Target, a bacterial KTSC domain-containing protein: MSEHQQSTEEIKKVDHYLDSGFKIKYVYENLSGMFVEFARQEEVVLLQILTADARKYFSAKLQEQTLLQ

Starting nanobody (VHH), numbered sequentially along the chain: QVQLVETGGGLVQPGGSLRLSCTASGFTISNSVMRWVRQAPGKGLEWLSGIIVEGGITTYADSVKGRFTISRDNAKNTLYLQMNSLQPDDTAVYFCAALLIIDILSPNAQLARRYWGQGTQVTVSS

This is the structural model for those sequences.
């Protein structure tokens, strides 16, 4: 199980929830990684992102969501 | 059945303080992400503060940072919001909200559902 394989899986999860109509509502970081709250009405997905590539990808998506508000 | 009940609202003068309480039943607050949100008259919902289960980390919106303090008492299953230096634009209905985990989607993803209390009115006025 490689970091590249893990980052690809994490990126797919980010895309999956955004494509399913979830919005990024909350983000925090600690020693255990980056944590993201995706929300669609009262449904919430709490996603942990560990890999550097997926964190960079997520940050770009968050910036995109913020600009398109 | 999940229930959240807010108390402690009321009328206070500018510069005053209030402490809100949110008592939970049907679940244990120490296992949940807990938050305070408010809605001013004619406005949308504004997130204020939260306690995140992992590490007990507390977070605040910039608009209340330094004036409001979130805390919890696990033995009483109760969440608190201490509000200091209140001003008229803090006037709102204050809601407690919880995120309860309802499924594990993968080792790093969880599905949750948000629950709300009925709200408690805070009015800051001379």
């Amino acid at each position: 199980m490689s970091e590249h394989q893990q980052s690809t899986e994490e990126i797919k999860k980010v895309d999956h929830y955004l494509d399913s109509g979830f919005k990024i509502k909350y983000v925090y970081e600690n020693l255990s990684g980056m944590f993201v709250e995706f929300a669609r009405q009262e449904e919430v997905v709490l996603l942990q992102i560990l890999t550097a590539d997926a964190r960079k990808y997520f940050s770009a998506k968050l910036q995109e969501q913020t600009l398109l508000q | 059945q999940v229930q959240l009940v807010e108390t402690g609202g009321g009328l206070v003068q500018p510069g005053g303080s209030l402490r809100l309480s949110c008592t939970a039943s049907g679940f244990t607050i120490s296992n949940s992400v807990m938050r305070w949100v408010r809605q001013a008259p004619g406005k949308g919902l504004e997130w204020l503060s939260g306690i995140i289960v992992e590490g007990g980390i507390t977070t605040y919106a910039d608009s209340v940072k330094g004036r409001f303090t979130i805390s919890r008492d696990n033995a009483k299953n109760t969440l608190y919001l201490q509000m200091n230096s209140l001003q008229p634009d803090d006037t709102a209905v204050y809601f407690c909200a919880a995120l309860l985990i309802i499924d594990i989607l993968s080792p790093n993803a969880q599905l949750a559902r948000r629950y709300w209390g009925q709200g408690t009115q805070v009015t800051v006025s001379s």

All structures and effects on binding were computed rather than measured.

## Design 1: Ala109→Ile

Versus the running best, initially the starting nanobody, the Ala109→Ile variant was predicted to bind about equally well. In CDR3, alanine had only grazed target Tyr17, Leu46 and Leu47, whereas isoleucine rested against Lys13, Tyr17 and Leu47. Losses elsewhere, including the hydrogen bond from binder Ser106 to target Lys13, may have offset the fuller contact. The substitution was not kept.

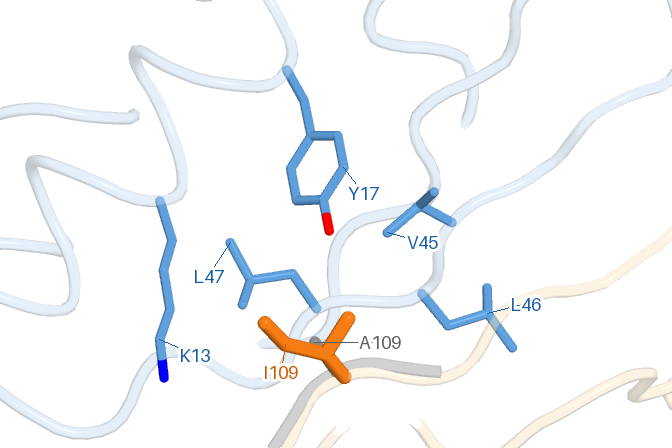
Ala109→Ile, with the old side chain gray, the new one orange, and target Lys13, Tyr17, Val45, Leu46 and Leu47 blue. Here and below, any dashes link polar atoms that lie close in one sampled model; a bond that most other predictions lack is treated as absent in the text.

## Design 2: Gln110→Tyr

For Gln110→Tyr in CDR3, the prediction came out better than for the running best. Both residues made the same backbone hydrogen bond with target Leu46. The pose shifted, however, bringing binder Val33 and Trp47 against target Tyr28, and binder Arg35 against target Tyr26. This added packing may have outweighed the loss of hydrogen bonds to target Tyr26 and Lys13. Tyr110 was carried forward.

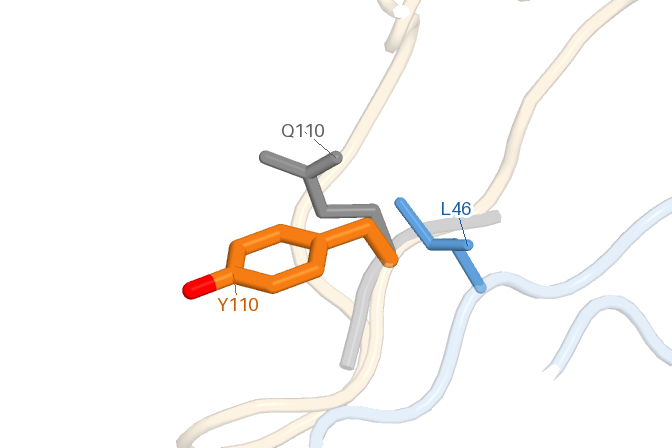
Gln110→Tyr beside target Leu46.

## Design 3: Leu111→Tyr

Predicted binding by the Leu111→Tyr variant trailed that of the running best. This CDR3 leucine had only brushed target Val44, while tyrosine leaned on target Glu43. The new contact apparently did not repay the loss of others, including binder Val33 against target Tyr28 and the hydrogen bond from the binder's Pro107 backbone to target Lys13. Leu111 stayed.

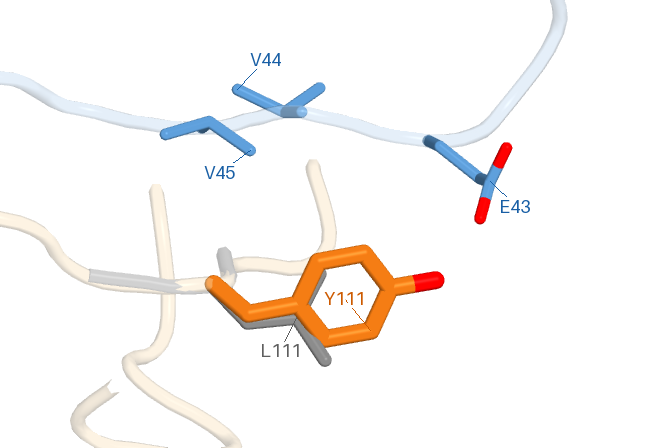
Leu111→Tyr with target Glu43, Val44 and Val45.

## Design 4: Ala109→Glu

Versus the running best, the Ala109→Glu variant was modelled as a comparable binder. Unlike the small alanine, glutamate lay against target Lys13, Tyr17 and Leu47, forming a salt bridge with the lysine and a hydrogen bond with the tyrosine. Binder Leu105 and Pro107 lost their respective contacts with target Val45 and Lys13. As with isoleucine, local gains seemed to be cancelled elsewhere in the loop, and Ala109 was retained.

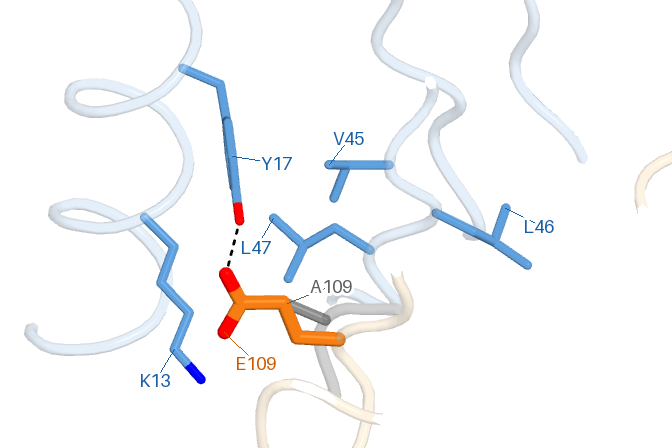
Ala109→Glu among target Lys13, Tyr17, Val45, Leu46 and Leu47.

## Design 5: Leu111→Phe

Set against the running best, Leu111→Phe gave a far worse prediction. Leucine had made only light contact with target Val44, and the variant could not be placed reliably on the target, so no contacts explained the drop. Together with the tyrosine result, it suggested that aromatic rings suit this position poorly. The substitution was dropped.

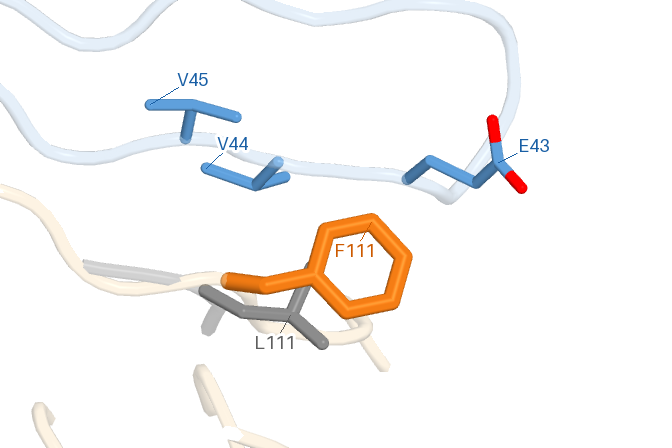
Leu111→Phe near target Glu43, Val44 and Val45.

## Design 6: Arg114→Glu

Computed binding by the Arg114→Glu variant far surpassed that of the running best. Arginine, late in CDR3, had rested on target Val44. Glutamate instead formed a salt bridge with target Lys25, although it also sat near the like-charged target Glu37. Replacing a positive charge with a negative one near the lysine plausibly outweighed that repulsion. Glu114 was carried forward with Tyr110.

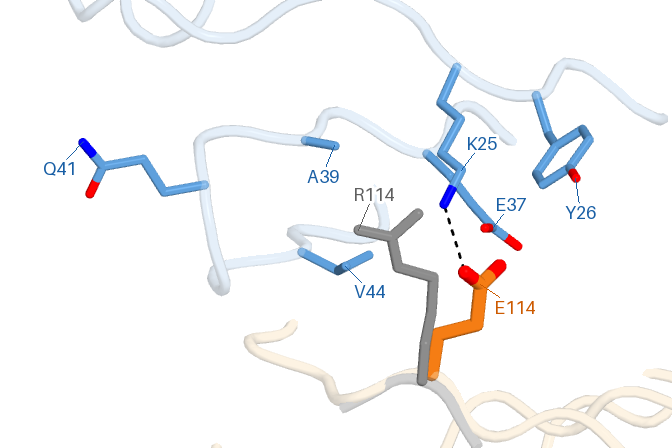
Arg114→Glu with target residues including Lys25, Glu37 and Val44.

## Design 7: Val33→Leu

Versus the running best, the Val33→Leu variant was predicted to be the weaker binder. Either side chain at this CDR1 position met target Tyr28. With leucine, binder Thr58 lost contact with that ring, while binder Ile57 reached target Asn30. The longer side chain may have disturbed the fit of neighbouring CDR2. Val33 stayed.

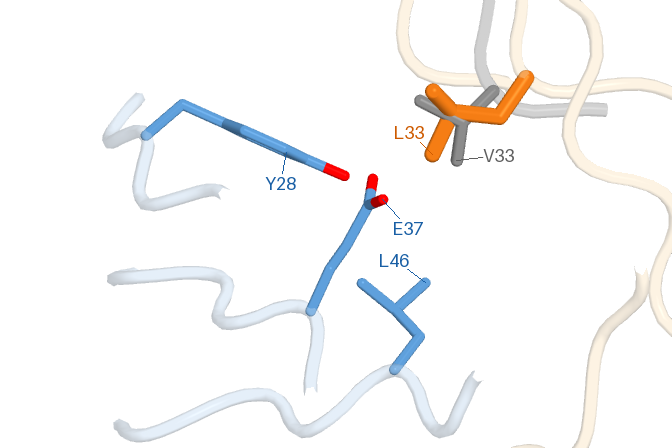
Val33→Leu with target Tyr28, Glu37 and Leu46.

## Design 8: Leu99→Phe

For Leu99→Phe in CDR3, the computed result was far worse than for the running best. Leucine had nestled against target Glu37, Val44 and Leu46, but phenylalanine lost Leu46. Contacts with target Lys13 and Gln48 also rearranged further along the loop. The rigid ring probably fitted this patch of strand less well, and it was not kept.

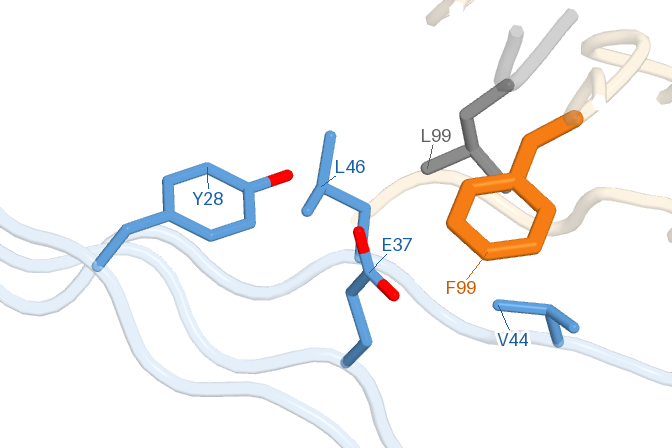
Leu99→Phe with target Tyr28, Glu37, Val44 and Leu46.

## Design 9: Leu99→Ile

Modelled binding by the Leu99→Ile variant fell short of that of the running best. Isoleucine still touched target Glu37 but no longer Val44 or Leu46, and binder Trp47 and Thr58 came away from target Tyr28. Isoleucine matches leucine in size but branches nearer the backbone, so shape appeared to matter here, as it had with phenylalanine. Leu99 was retained.

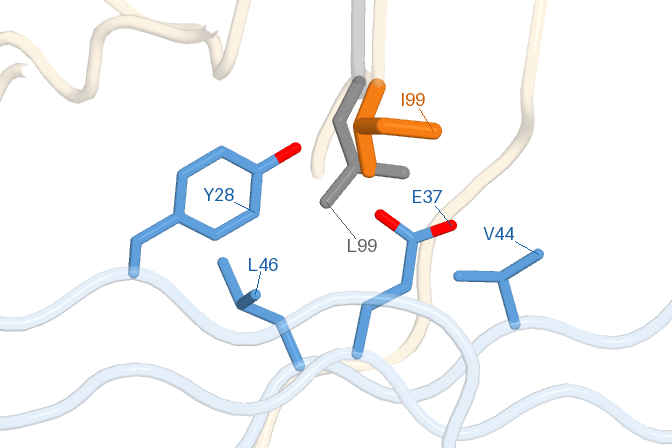
Leu99→Ile with target Tyr28, Glu37, Val44 and Leu46.

## Design 10: Ala112→Asp

Versus the running best, the Ala112→Asp variant was expected to bind far more weakly. This CDR3 alanine had sat against target Val44 and shared a backbone hydrogen bond with it. The variant yielded no trustworthy pose, so any explanation was tentative, but burying a charge beside valine is usually costly. The substitution was discarded.

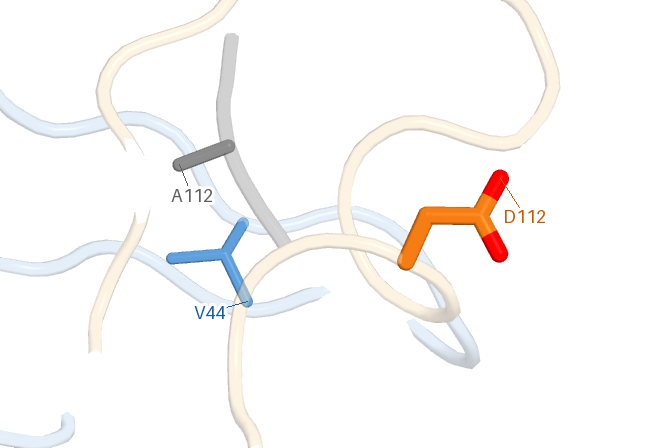
Ala112→Asp beside target Val44, with the variant laid onto the earlier design's pose.

## Design 11: Tyr110→Gly

Compared with the running best, Tyr110→Gly came out far worse in the prediction. Glycine preserved the backbone hydrogen bond with target Leu46 but lost the packing that tyrosine by then made against it. Binder Leu99 also left Leu46, although binder Val33 reached it. Removing the ring, and perhaps making the paired backbone more flexible, could account for the drop. Tyr110 stayed.

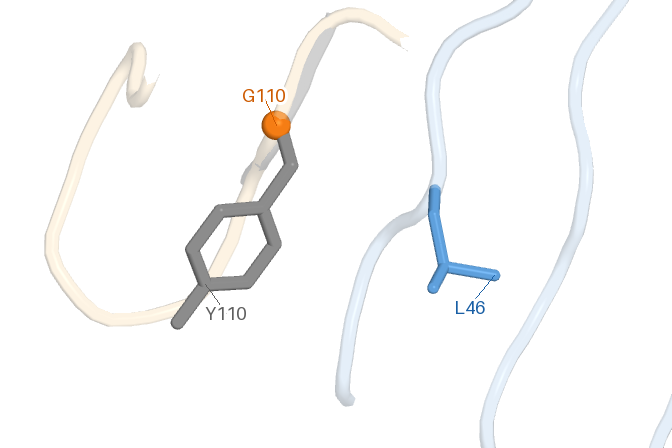
Tyr110→Gly beside target Leu46.

## Design 12: Ala112→Leu

Predicted binding by the Ala112→Leu variant surpassed that of the running best. Leucine kept alanine's backbone hydrogen bond and packing with target Val44 and extended to target Leu46. The pose shifted: binder Ile52 gained target Leu46 and binder Ile57 gained target Tyr28 and Glu29, while binder Trp47 and Thr58 left Tyr28. Fuller coverage of the hydrophobic strand probably helped. Leu112 joined Tyr110 and Glu114 in the running best.

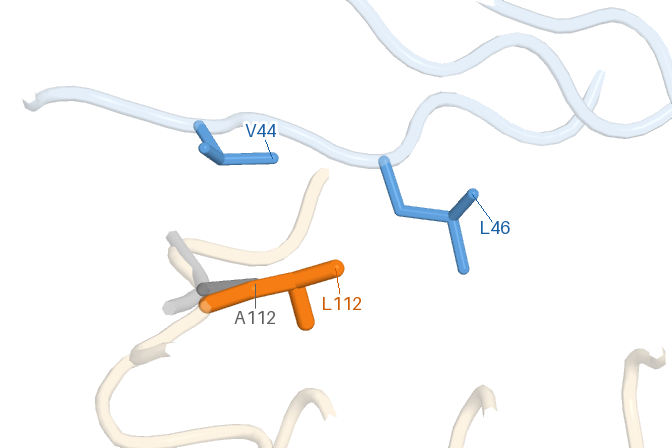
Ala112→Leu with target Val44 and Leu46.

## Design 13: Leu105→Ile

Versus the running best, the Leu105→Ile variant was computed to be the weaker binder. Both CDR3 side chains lay against target Val45, and the only contact lost was between binder Ile57, in CDR2, and target Asn30. The local contacts did not explain the result. Leu105 was retained.

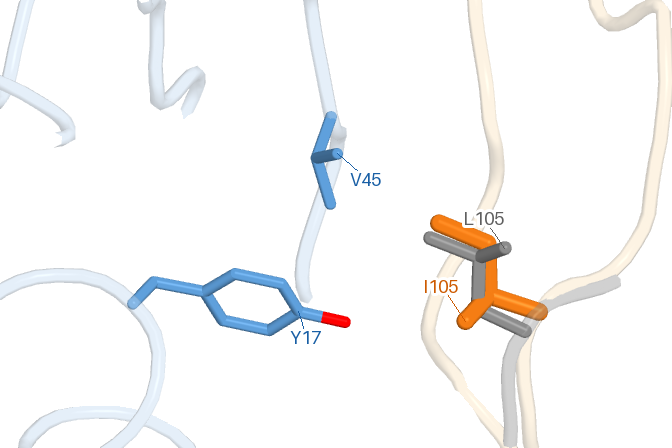
Leu105→Ile with target Tyr17 and Val45.

## Design 14: Tyr110→Gln

For the reversion Tyr110→Gln, the prediction was far worse than for the running best. Like glycine, glutamine held the backbone hydrogen bond with target Leu46 but gave up the packing, and binder Ile52 lost Leu46 too. New hydrogen bonds from binder Ser106 and Asn108 to target Lys13 did not compensate, which again pointed to the value of the ring. Tyr110 stayed.

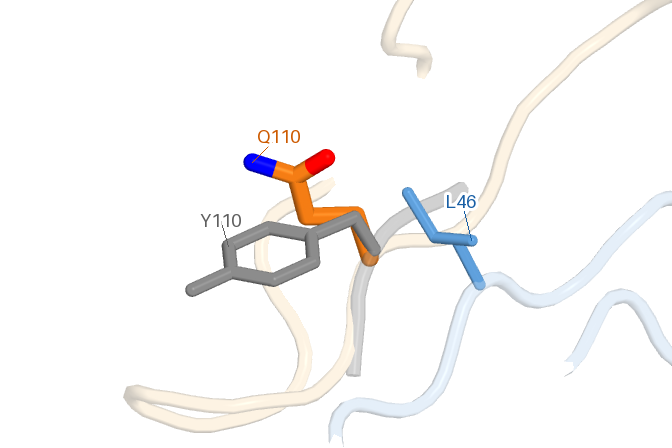
Tyr110→Gln beside target Leu46.

## Design 15: Leu112→Phe

Modelled binding by the Leu112→Phe variant lagged far behind that of the running best. Phenylalanine kept the backbone hydrogen bond with target Val44 and the contact with target Leu46, but no longer rested on Val44. Binder Val33, Ile52 and Ile57 also lost contacts. The ring may have been too bulky to let CDR1 and CDR2 settle, and Leu112 was retained.

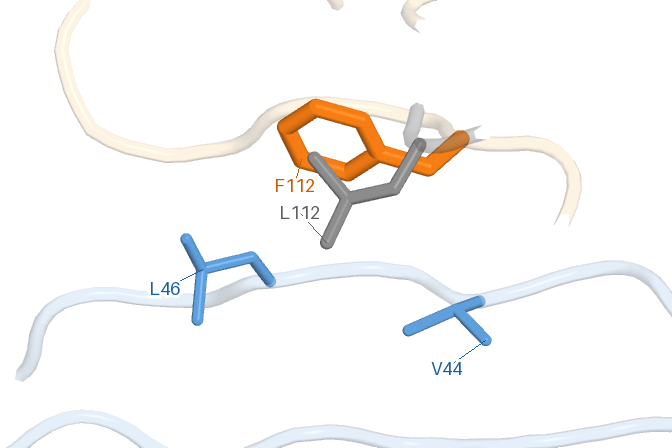
Leu112→Phe with target Val44 and Leu46.

## Design 16: Val33→Asp

Versus the running best, the Val33→Asp variant was predicted to be a much weaker binder. Aspartate gave up valine's contact with target Tyr28 and put a negative charge near target Glu37, while binder Ile52 came off target Phe35 and Leu46. Repulsion and lost packing likely outweighed a new salt bridge between binder Arg113 and target Glu42. The substitution was dropped.

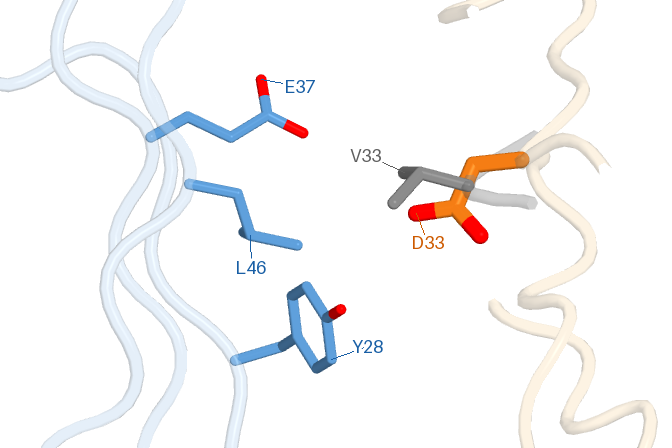
Val33→Asp with target Tyr28, Glu37 and Leu46.

## Design 17: Thr59→Ile

Set against the running best, Thr59→Ile in CDR2 gave a far worse computed result. Both residues touched target Tyr28, but with isoleucine present, binder Val33 lost its contact with that ring. Crowding was a possible cause, though the contacts did not explain so large a drop. Thr59 stayed.

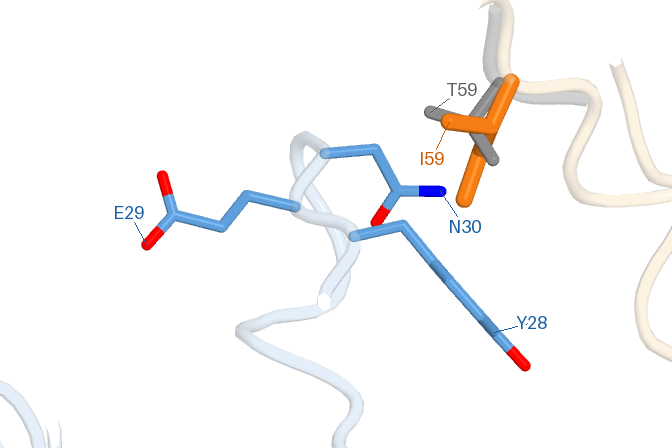
Thr59→Ile with target Tyr28, Glu29 and Asn30, with the old binder laid onto the new pose.

## The overall best

The best was design 12, carrying Gln110→Tyr, Ala112→Leu and Arg114→Glu. It had a confidently modelled interface and was predicted to bind far better than the starting nanobody.

Final sequence: QVQLVETGGGLVQPGGSLRLSCTASGFTISNSVMRWVRQAPGKGLEWLSGIIVEGGITTYADSVKGRFTISRDNAKNTLYLQMNSLQPDDTAVYFCAALLIIDILSPNAYLLREYWGQGTQVTVSS

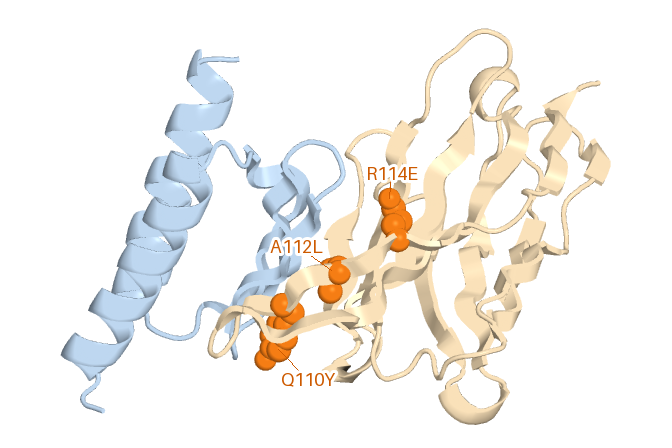
The final complex, with the target pale blue, the binder pale orange, and side chains that differ from the start as orange spheres.

## What the predictions favored

The predictions favored a CDR3 paired with the target's strand, through backbone hydrogen bonds from binder Asn108, Tyr110 and Leu112 to target Gln48, Leu46 and Val44, respectively. Side chains that covered this strand did best: tyrosine at binder position 110 and leucine at 99, 105 and 112. Glutamate was strongly preferred to arginine at 114, although its salt bridge with target Lys25 was not among the final design's contacts.

Alongside the strand, binder Val33, Ile52, Ile57 and Thr59 gathered around target Tyr28, with compact, uncharged residues preferred at 33 and 59. Binder Arg35 and Trp47 met target Tyr26, and Arg35 formed a salt bridge with target Glu37, though neither binder position was varied.

In the binder, the predictions argued against aromatic rings at 99, 111 and 112, aspartate at 33 and 112, leucine at 33, isoleucine at 59, 99 and 105, and removal of the ring at 110. Larger side chains at 109 added contacts without any predicted gain.